A nanobody against a Bacillaceae SRPBCC family protein

The starting design is a 112-residue nanobody modelled against an SRPBCC family protein from Bacillaceae, with all three of its binding loops, the CDRs, touching the target. Nothing here has been assayed: every structure and every effect on binding is a model's prediction.

The target sequence is: MIEIKNSVIIHSNKDQVFNYLCDFENFPYWNYSVSKVEKLNKTNNNGYELYGIYRNSSGPRYEEGFIKNLKRGERIVFTINGGWFPYEVEYNLSGKENKIELTNLARLYPNLIKYVPLLLAKNQLKRAVGQNLNVLKETLEQA

The starting nanobody is: EVQLVESGGGLVQAGGSLRLSCVASGIDISKSVIAWYRQPPGNERDWVATISRSIILYADSVKGRFTVSRDNAKNTLYLQMNSLEPEDTATYYCWDVYNNIWGQGTLVTVSS

Backbone model:
């Protein structure tokens, strides 16, 4: 398992930040490696609603994921099964009105063959995620 | 009300250059996240570039050829397109990410 963590401070309303994040169809608006995210109107074996994730660039062309855990105003765990390796993205919100810390914690589960290449790319991935979080921050601070 | 108006599109030969403008009203472009998208004929919209207060990001297909800039006094965003290829033929849109407001688009045609 490879873990990548980024944090930003967002000067906006916590409910607005949370609501924007939990609407995963917004994902391409601040993560430009992803071209579309859509609800698939079906559930997995555990009853979780499924999402399709599409890419036109680097990465798997299509993946499926679901919200594994959601605590309103506090935490969202999105789990992606498929593509090149399984991964989870955990978003945590903390703080008070107009000073919200958002933490993005990505957990990557590569097999042995993909582990070393992915570990070597870790810092580059951390930087890319950080740039995406800054776009998200600035988008939400426009209000 | 937020409004975005693109202009500067036209017909250009491969290898040529063109500069697009996006004039904004109802928002302060210096504090906004604005993106350029393009829609090739018969295809979906593709991301081109995003400019925010602190970052500019480009799609791999346009890096080194396209440059985004802004003139805050005119509340205007620019897309400078150099070394144009026929594959760059599309309607180009600017988009206010937060308000989900699109401009009307400006057509760019690159002939071989």
């Amino acid at each position: 398992m490879i873990e990548i963590k980024n944090s930003v401070i967002i000067h906006s309303n916590k409910d607005q930040v949370f609501n924007y994040l939990c609407d995963f169809e917004n994902f391409p608006y601040w993560n430009y490696s992803v071209s579309k995210v859509e609800k698939l109107n079906k559930t997995n074996n555990n009853g979780y609603e499924l999402y399709g994730i599409y890419r036109n660039s680097s990465g798997p062309r299509y993946e499926e994921g679901f919200i594994k855990n959601l605590k309103r105003g506090e935490r969202i765990v999105f789990t992606i099964n498929g593509g090149w390796f399984p991964y989870e993205v955990e978003y945590n919100l903390s703080g008070k009105e107009n000073k919200i810390e958002l933490t993005n914690l990505a957990r990557l589960y590569p097999n042995l063959i993909k582990y070393v290449p992915l570990l070597l790319a870790k810092n580059q991935l951390k930087r890319a995620v950080g740039q995406n979080l800054n776009v998200l921050k600035e988008t939400l601070e426009q209000a | 009300e937020v409004q975005l108006v693109e202009s500067g599109g036209g017909l250009v030969q491969a290898g040529g250059s063109l500069r697009l403008s996006c004039v904004a009203s109802g928002i302060d472009i210096s504090k906004s996240v604005i993106a350029w998208y393009r829609q090739p004929p018969g295809n979906e919209r593709d991301w081109v570039a995003t400019i925010s207060r602190s970052i500019i990001l480009y799609a791999d297909s346009v890096k080194g050829r396209f440059t985004v800039s802004r003139d805050n006094a005119k509340n205007t965003l620019y897309l400078q397109m150099n070394s144009l290829e026929p594959e760059d033929t599309a309607t180009y849109y600017c988009w206010d990410v937060y308000n989900n407001i699109w401009g009307q688009g400006t057509l760019v045609t690159v002939s071989s």

Numbering runs sequentially along each chain and follows no antibody scheme. The nanobody sits mainly on a helical stretch of the target, from Gln131 to Gln142. In CDR2, Ser52, Arg53 and Ser54 gather around the target's Glu138, while Val33 in CDR1 and Tyr98 in CDR3 lie against the target's Thr139. To one side, the binder's Trp47, Thr50 and Leu57 meet the target's Tyr32, and the binder's Trp95 rests on the target's Tyr29. Each trial alters the binder and is compared with the running best, initially this design.

What happens with Ser32→Lys in CDR1 and Tyr98→Leu in CDR3? The pair is computed to be strongly unfavorable. Ser32 only grazes the target's Gln142, whereas Tyr98 spreads over Thr139, Gln142 and Ala143. The variant has no reliable placement on the target, so its contacts cannot be read. Losing the broad ring could be the cause, as could fitting in a long, charged lysine.

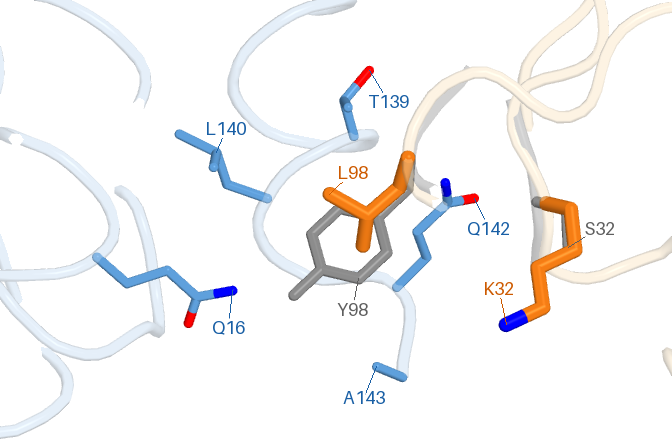
Ser32→Lys and Tyr98→Leu near the target's Thr139, Gln142 and Ala143, with old side chains in gray, new ones in orange and target residues in blue. Here and below, any dashes link polar atoms that lie close in one sampled model; the description keeps to bonds found in a majority of the models.

How do Thr50→Met and Ile55→Leu, both in CDR2, fare? Together they are computed to be unfavorable. Thr50 packs against the target's Tyr32 and hydrogen-bonds to it, and Ile55 touches the target's Gln131 and Asn134. Methionine has no hydroxyl for that bond, and leucine branches at a different carbon from isoleucine. With the new binding geometry uncertain, either could be responsible.

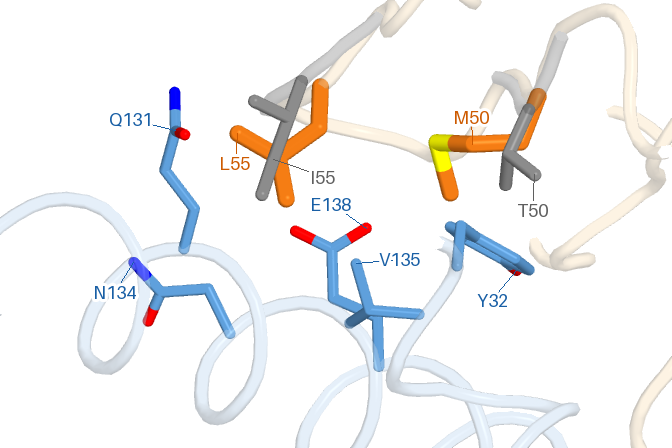
Thr50→Met and Ile55→Leu beside the target's Tyr32, Gln131 and Asn134.

What about polar side chains in CDR2, through Ile55→Thr and Leu57→Gln? This combination is computed to be unfavorable, and the model cannot settle on a pose for it. The original pair lays hydrocarbon over the target's Tyr32, Gln131 and Asn134. Polar groups cost more to strip of water and may find no partners here to repay that cost.

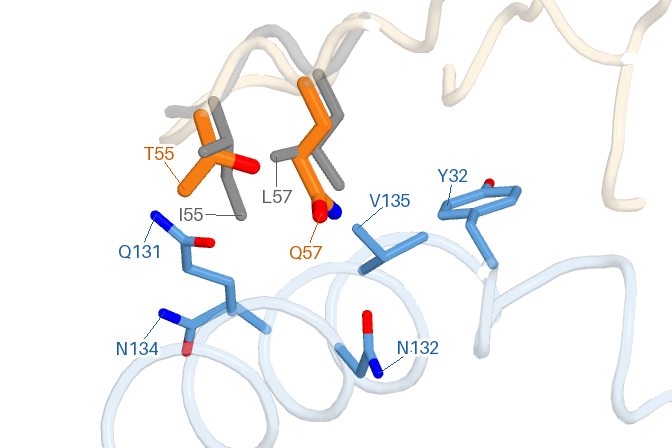
Ile55→Thr and Leu57→Gln with the target's Tyr32, Gln131, Asn134 and Val135.

What does Ser54→Asp do in CDR2? The change is computed to be highly unfavorable. Ser54 hydrogen-bonds to the target's Glu138 through both backbone and side chain. No dependable complex emerges for the variant, but repulsion is a natural inference, since aspartate replaces a hydrogen-bond donor with a negative charge beside another negative charge.

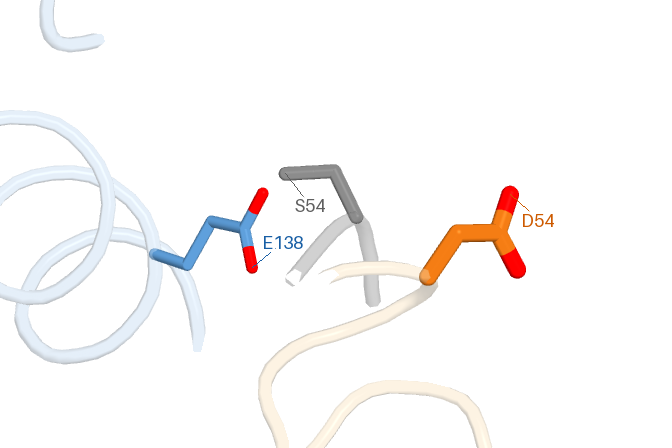
Ser54→Asp next to the target's Glu138, with the variant laid onto the earlier pose.

And if Ile55→Leu is paired with Leu57→Gly in the same loop? The result is computed to be very unfavorable. Glycine removes the side chain that bridges the target's Tyr32 and Gln131, and it can loosen a backbone. That may be why the variant lacks a clear pose, though the reshaped side chain at position 55 could contribute.

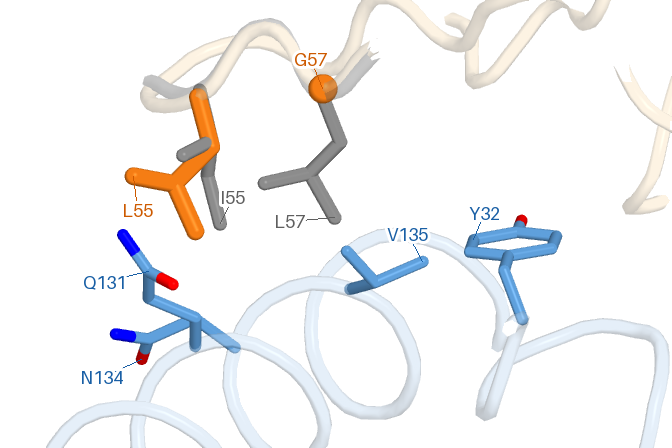
Ile55→Leu and Leu57→Gly overlaid on the earlier pose, near the target's Tyr32, Gln131 and Asn134.

Where does Val33→Pro in CDR1 lead? It is computed to be sharply unfavorable. Val33 leans on the target's Glu138 and Thr139, and its backbone hydrogen-bonds to Gln142. Proline restricts the backbone and lacks an amide hydrogen, so it could disrupt this arrangement, although the variant's placement is too uncertain to show how.

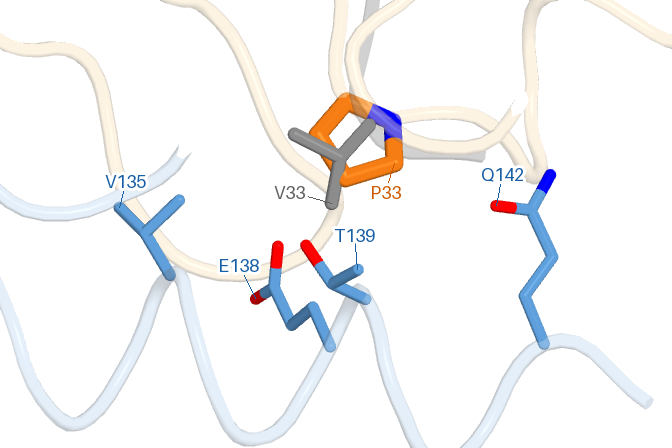
Val33→Pro facing the target's Glu138, Thr139 and Gln142.

What comes of Asp28→Thr in CDR1 with Ser52→Thr in CDR2? The two are computed to be favorable, and both enter the running best. Position 28 makes no lasting contact with the target before or after. Thr52 keeps serine's hydrogen bond and packing with the target's Glu138 and, now carrying a methyl group, also reaches Val135. The binder's Arg53 gains a salt bridge to Glu138 as well. These contacts suggest a snugger fit around position 52, but no variant separates that from removing the charge at 28.

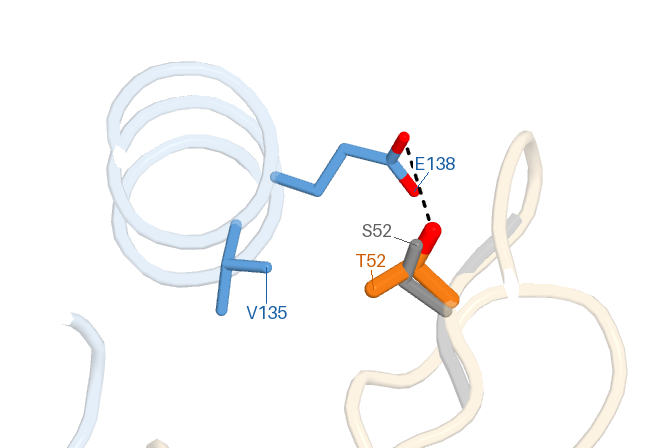
Ser52→Thr beside the target's Val135 and Glu138.

How does the design respond to Thr52→Asp in CDR2 and Tyr98→Ser in CDR3? Their joint effect is computed to be heavily unfavorable, with no trustworthy pose. Aspartate would put an acid where threonine hydrogen-bonds to the target's Glu138. Serine is too short to replace Tyr98, which in the running best covers the target's Thr139, Gln142 and Ala143 and hydrogen-bonds to Gln16. Either might be enough to explain the decline.

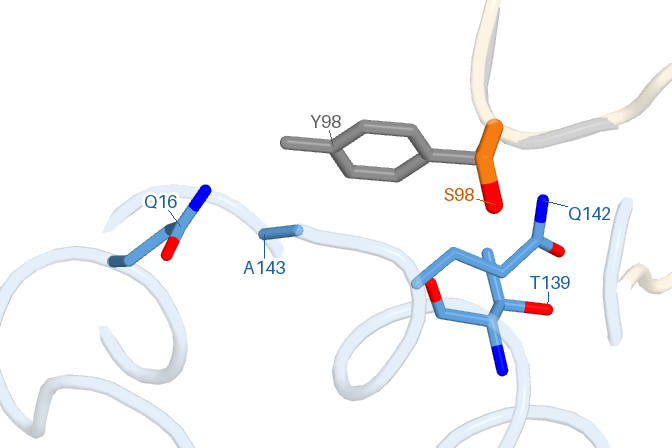
Tyr98→Ser, placed on the earlier pose, with the target's Gln16, Thr139, Gln142 and Ala143.

What is the effect of Arg53→Tyr in CDR2? On its own, it is computed to be markedly unfavorable. Arg53 forms salt bridges with the target's Glu138 and Glu141, and its backbone also bonds to Glu138. The tyrosine variant cannot be placed with confidence, plausibly because a neutral ring leaves those two acids without their positive partner.

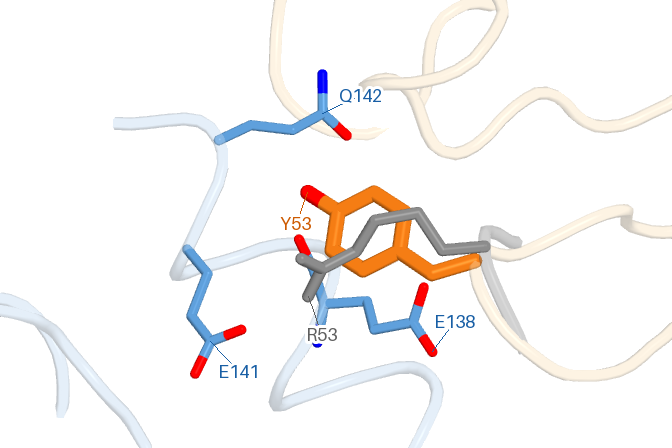
Arg53→Tyr superimposed on the earlier pose, near the target's Glu138 and Glu141.

What about Val33→Leu in CDR1 alongside Leu57→Phe in CDR2? This trial is computed to be strongly unfavorable. Both changes enlarge side chains that already touch the target, Val33 at Glu138 and Thr139, and Leu57 at Tyr32 and Gln131. Crowding at either spot is possible, but there is no firm pose in which to check.

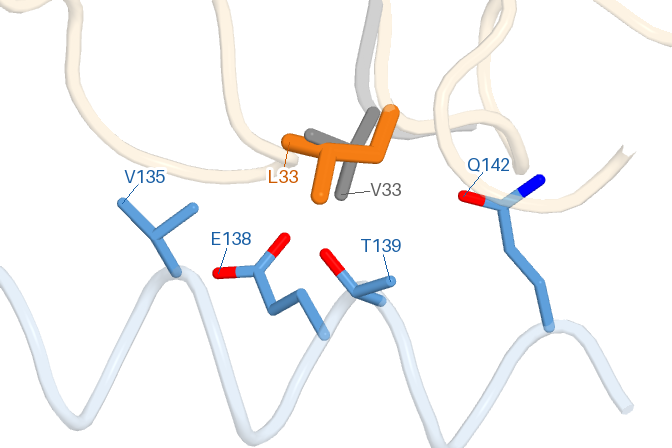
Val33→Leu set onto the earlier pose, beside the target's Glu138, Thr139 and Gln142.

How does Val33→Thr play out in CDR1? This single change is computed to be strongly favorable, and it joins Thr28 and Thr52 in the running best. Threonine has nearly the shape of valine, with a hydroxyl in place of one methyl. It gives up the packing on the target's Glu138 but keeps the contact with Thr139 and the backbone bond to Gln142, and it adds a hydrogen bond to Thr139. Elsewhere, the binder's Ser32 now hydrogen-bonds to Gln142, and its Ile55 settles against Asn134 and Val135. The likely lesson is that a nonpolar group facing a hydroxyl can usefully become polar while keeping its size.

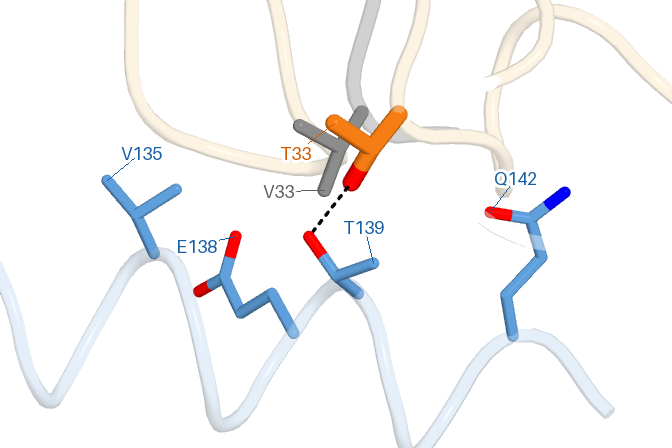
Val33→Thr with the target's Val135, Glu138, Thr139 and Gln142.

What follows from Tyr98→Phe in CDR3? It is computed to be about neutral, so the running best keeps tyrosine. Phenylalanine loses the hydrogen bond to the target's Gln16 but still touches that residue, and it preserves the packing on Thr139, Leu140, Gln142 and Ala143. The ring therefore seems to matter more than the hydroxyl.

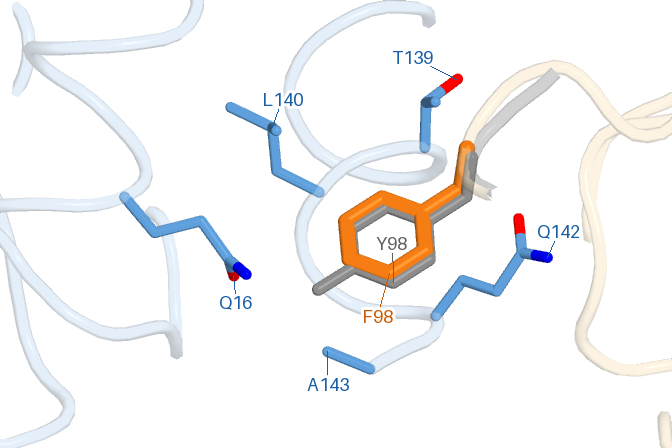
Tyr98→Phe among the target's Gln16, Thr139, Leu140, Gln142 and Ala143.

What do Ser32→Thr in CDR1 and Thr50→Ile in CDR2 bring? They are computed to be very unfavorable. The binder's Thr32 loses serine's hydrogen bond to the target's Gln142 and hardly reaches it, and Asp96 in CDR3 loses its own bond to that glutamine. Ile50 still lies against the target's Tyr32 but cannot hydrogen-bond to it. A new bond from the binder's Trp47 to that tyrosine's backbone apparently falls short of compensating. Polar contacts are lost at both sites, so neither change can be singled out.

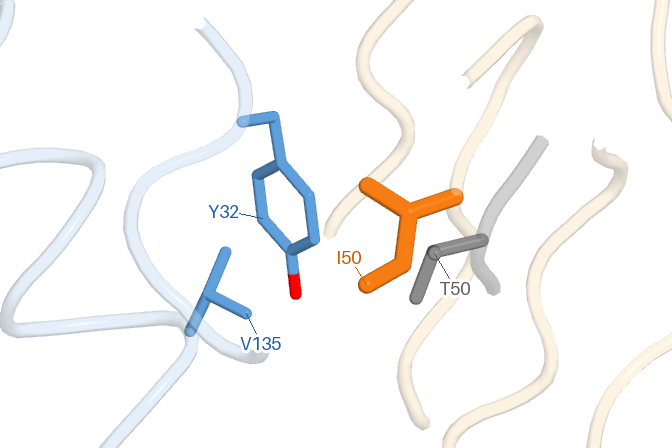
Thr50→Ile next to the target's Tyr32 and Val135.

How do Ser54→Leu in CDR2 and Asp96→Arg in CDR3 turn out? The pairing is computed to be deeply unfavorable and leaves the binding geometry unresolved. Leucine cannot make serine's side-chain bond to the target's Glu138, while arginine brings more length and the opposite charge where Asp96 bonds to the target's Gln142. Both could disturb closely fitted hydrogen bonds.

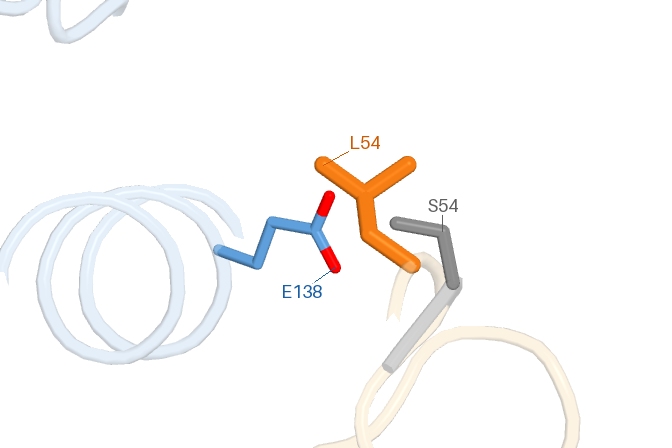
Ser54→Leu beside the target's Glu138, shown on the earlier pose.

What happens with Thr33→Ile in CDR1 and Ile55→Phe in CDR2? The outcome is computed to be highly unfavorable, without a convincing pose. Isoleucine adds bulk and removes the hydroxyl that bonds to the target's Thr139, which fits the earlier preference for threonine over valine. Phenylalanine may also be too large for the spot against the target's Asn134 and Val135.

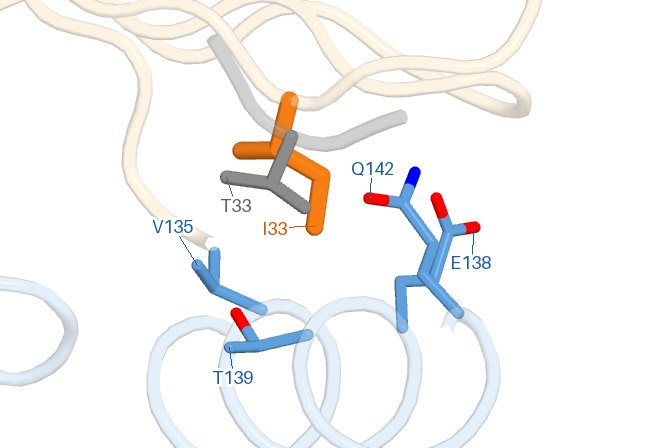
Thr33→Ile near the target's Val135, Glu138, Thr139 and Gln142.

And what of Arg53→Phe in CDR2 with Tyr98→His in CDR3? Together these are computed to be strongly unfavorable, and the variant has no well-defined position on the target. Phenylalanine, like tyrosine before it, cannot form salt bridges with the target's Glu138 and Glu141. Histidine offers a smaller, more polar ring to the target's Thr139, Leu140 and Ala143, but its share of the effect is unknown.

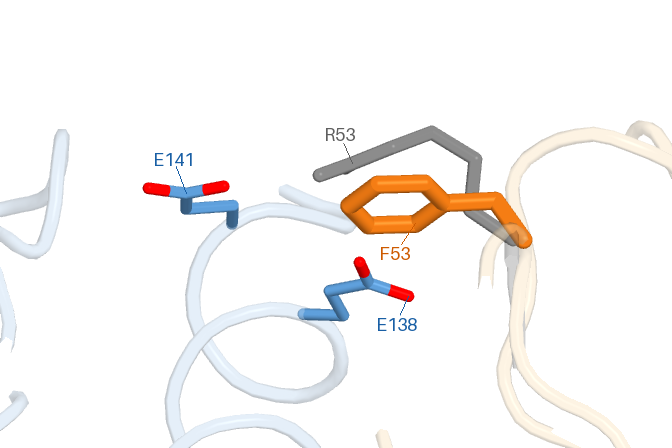
Arg53→Phe laid onto the earlier pose, with the target's Glu138 and Glu141.

The best design overall carries Asp28→Thr, Val33→Thr and Ser52→Thr. It is computed to be much more favorable than the start, though its predicted interface is only moderately confident.

Its sequence is: EVQLVESGGGLVQAGGSLRLSCVASGITISKSTIAWYRQPPGNERDWVATITRSIILYADSVKGRFTVSRDNAKNTLYLQMNSLEPEDTATYYCWDVYNNIWGQGTLVTVSS

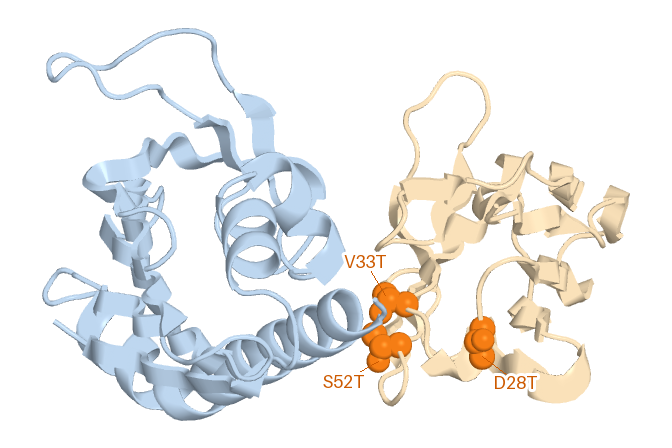
The whole final complex, with the target in pale blue, the binder in pale orange and the side chains that differ from the start as orange spheres.

For this target, the predictions favor compact hydroxyl-bearing side chains along the helix. The clearest case is the binder's Thr33, which hydrogen-bonds to the target's Thr139. The target's Glu138 is met by Thr52 and Ser54, with a positive Arg53 spanning it and Glu141. The binder's Ser32 and Asp96 bond to the target's Gln142, and its Thr50 to the target's Tyr32. Around these bonds, the predictions favor tyrosine or phenylalanine at binder position 98 and retaining the medium-sized hydrophobic Ile55 and Leu57. The binder's Trp47, Trp95 and Val97 add packing but were never varied.

The predictions argue most directly against an acid at binder position 54, a neutral ring in place of Arg53 and proline at 33. More tentatively, since the evidence comes from paired changes, they discourage an acid at 52, extra bulk at 32, 33, 55 or 57, and giving up the hydroxyl at 50 or the six-membered ring at 98.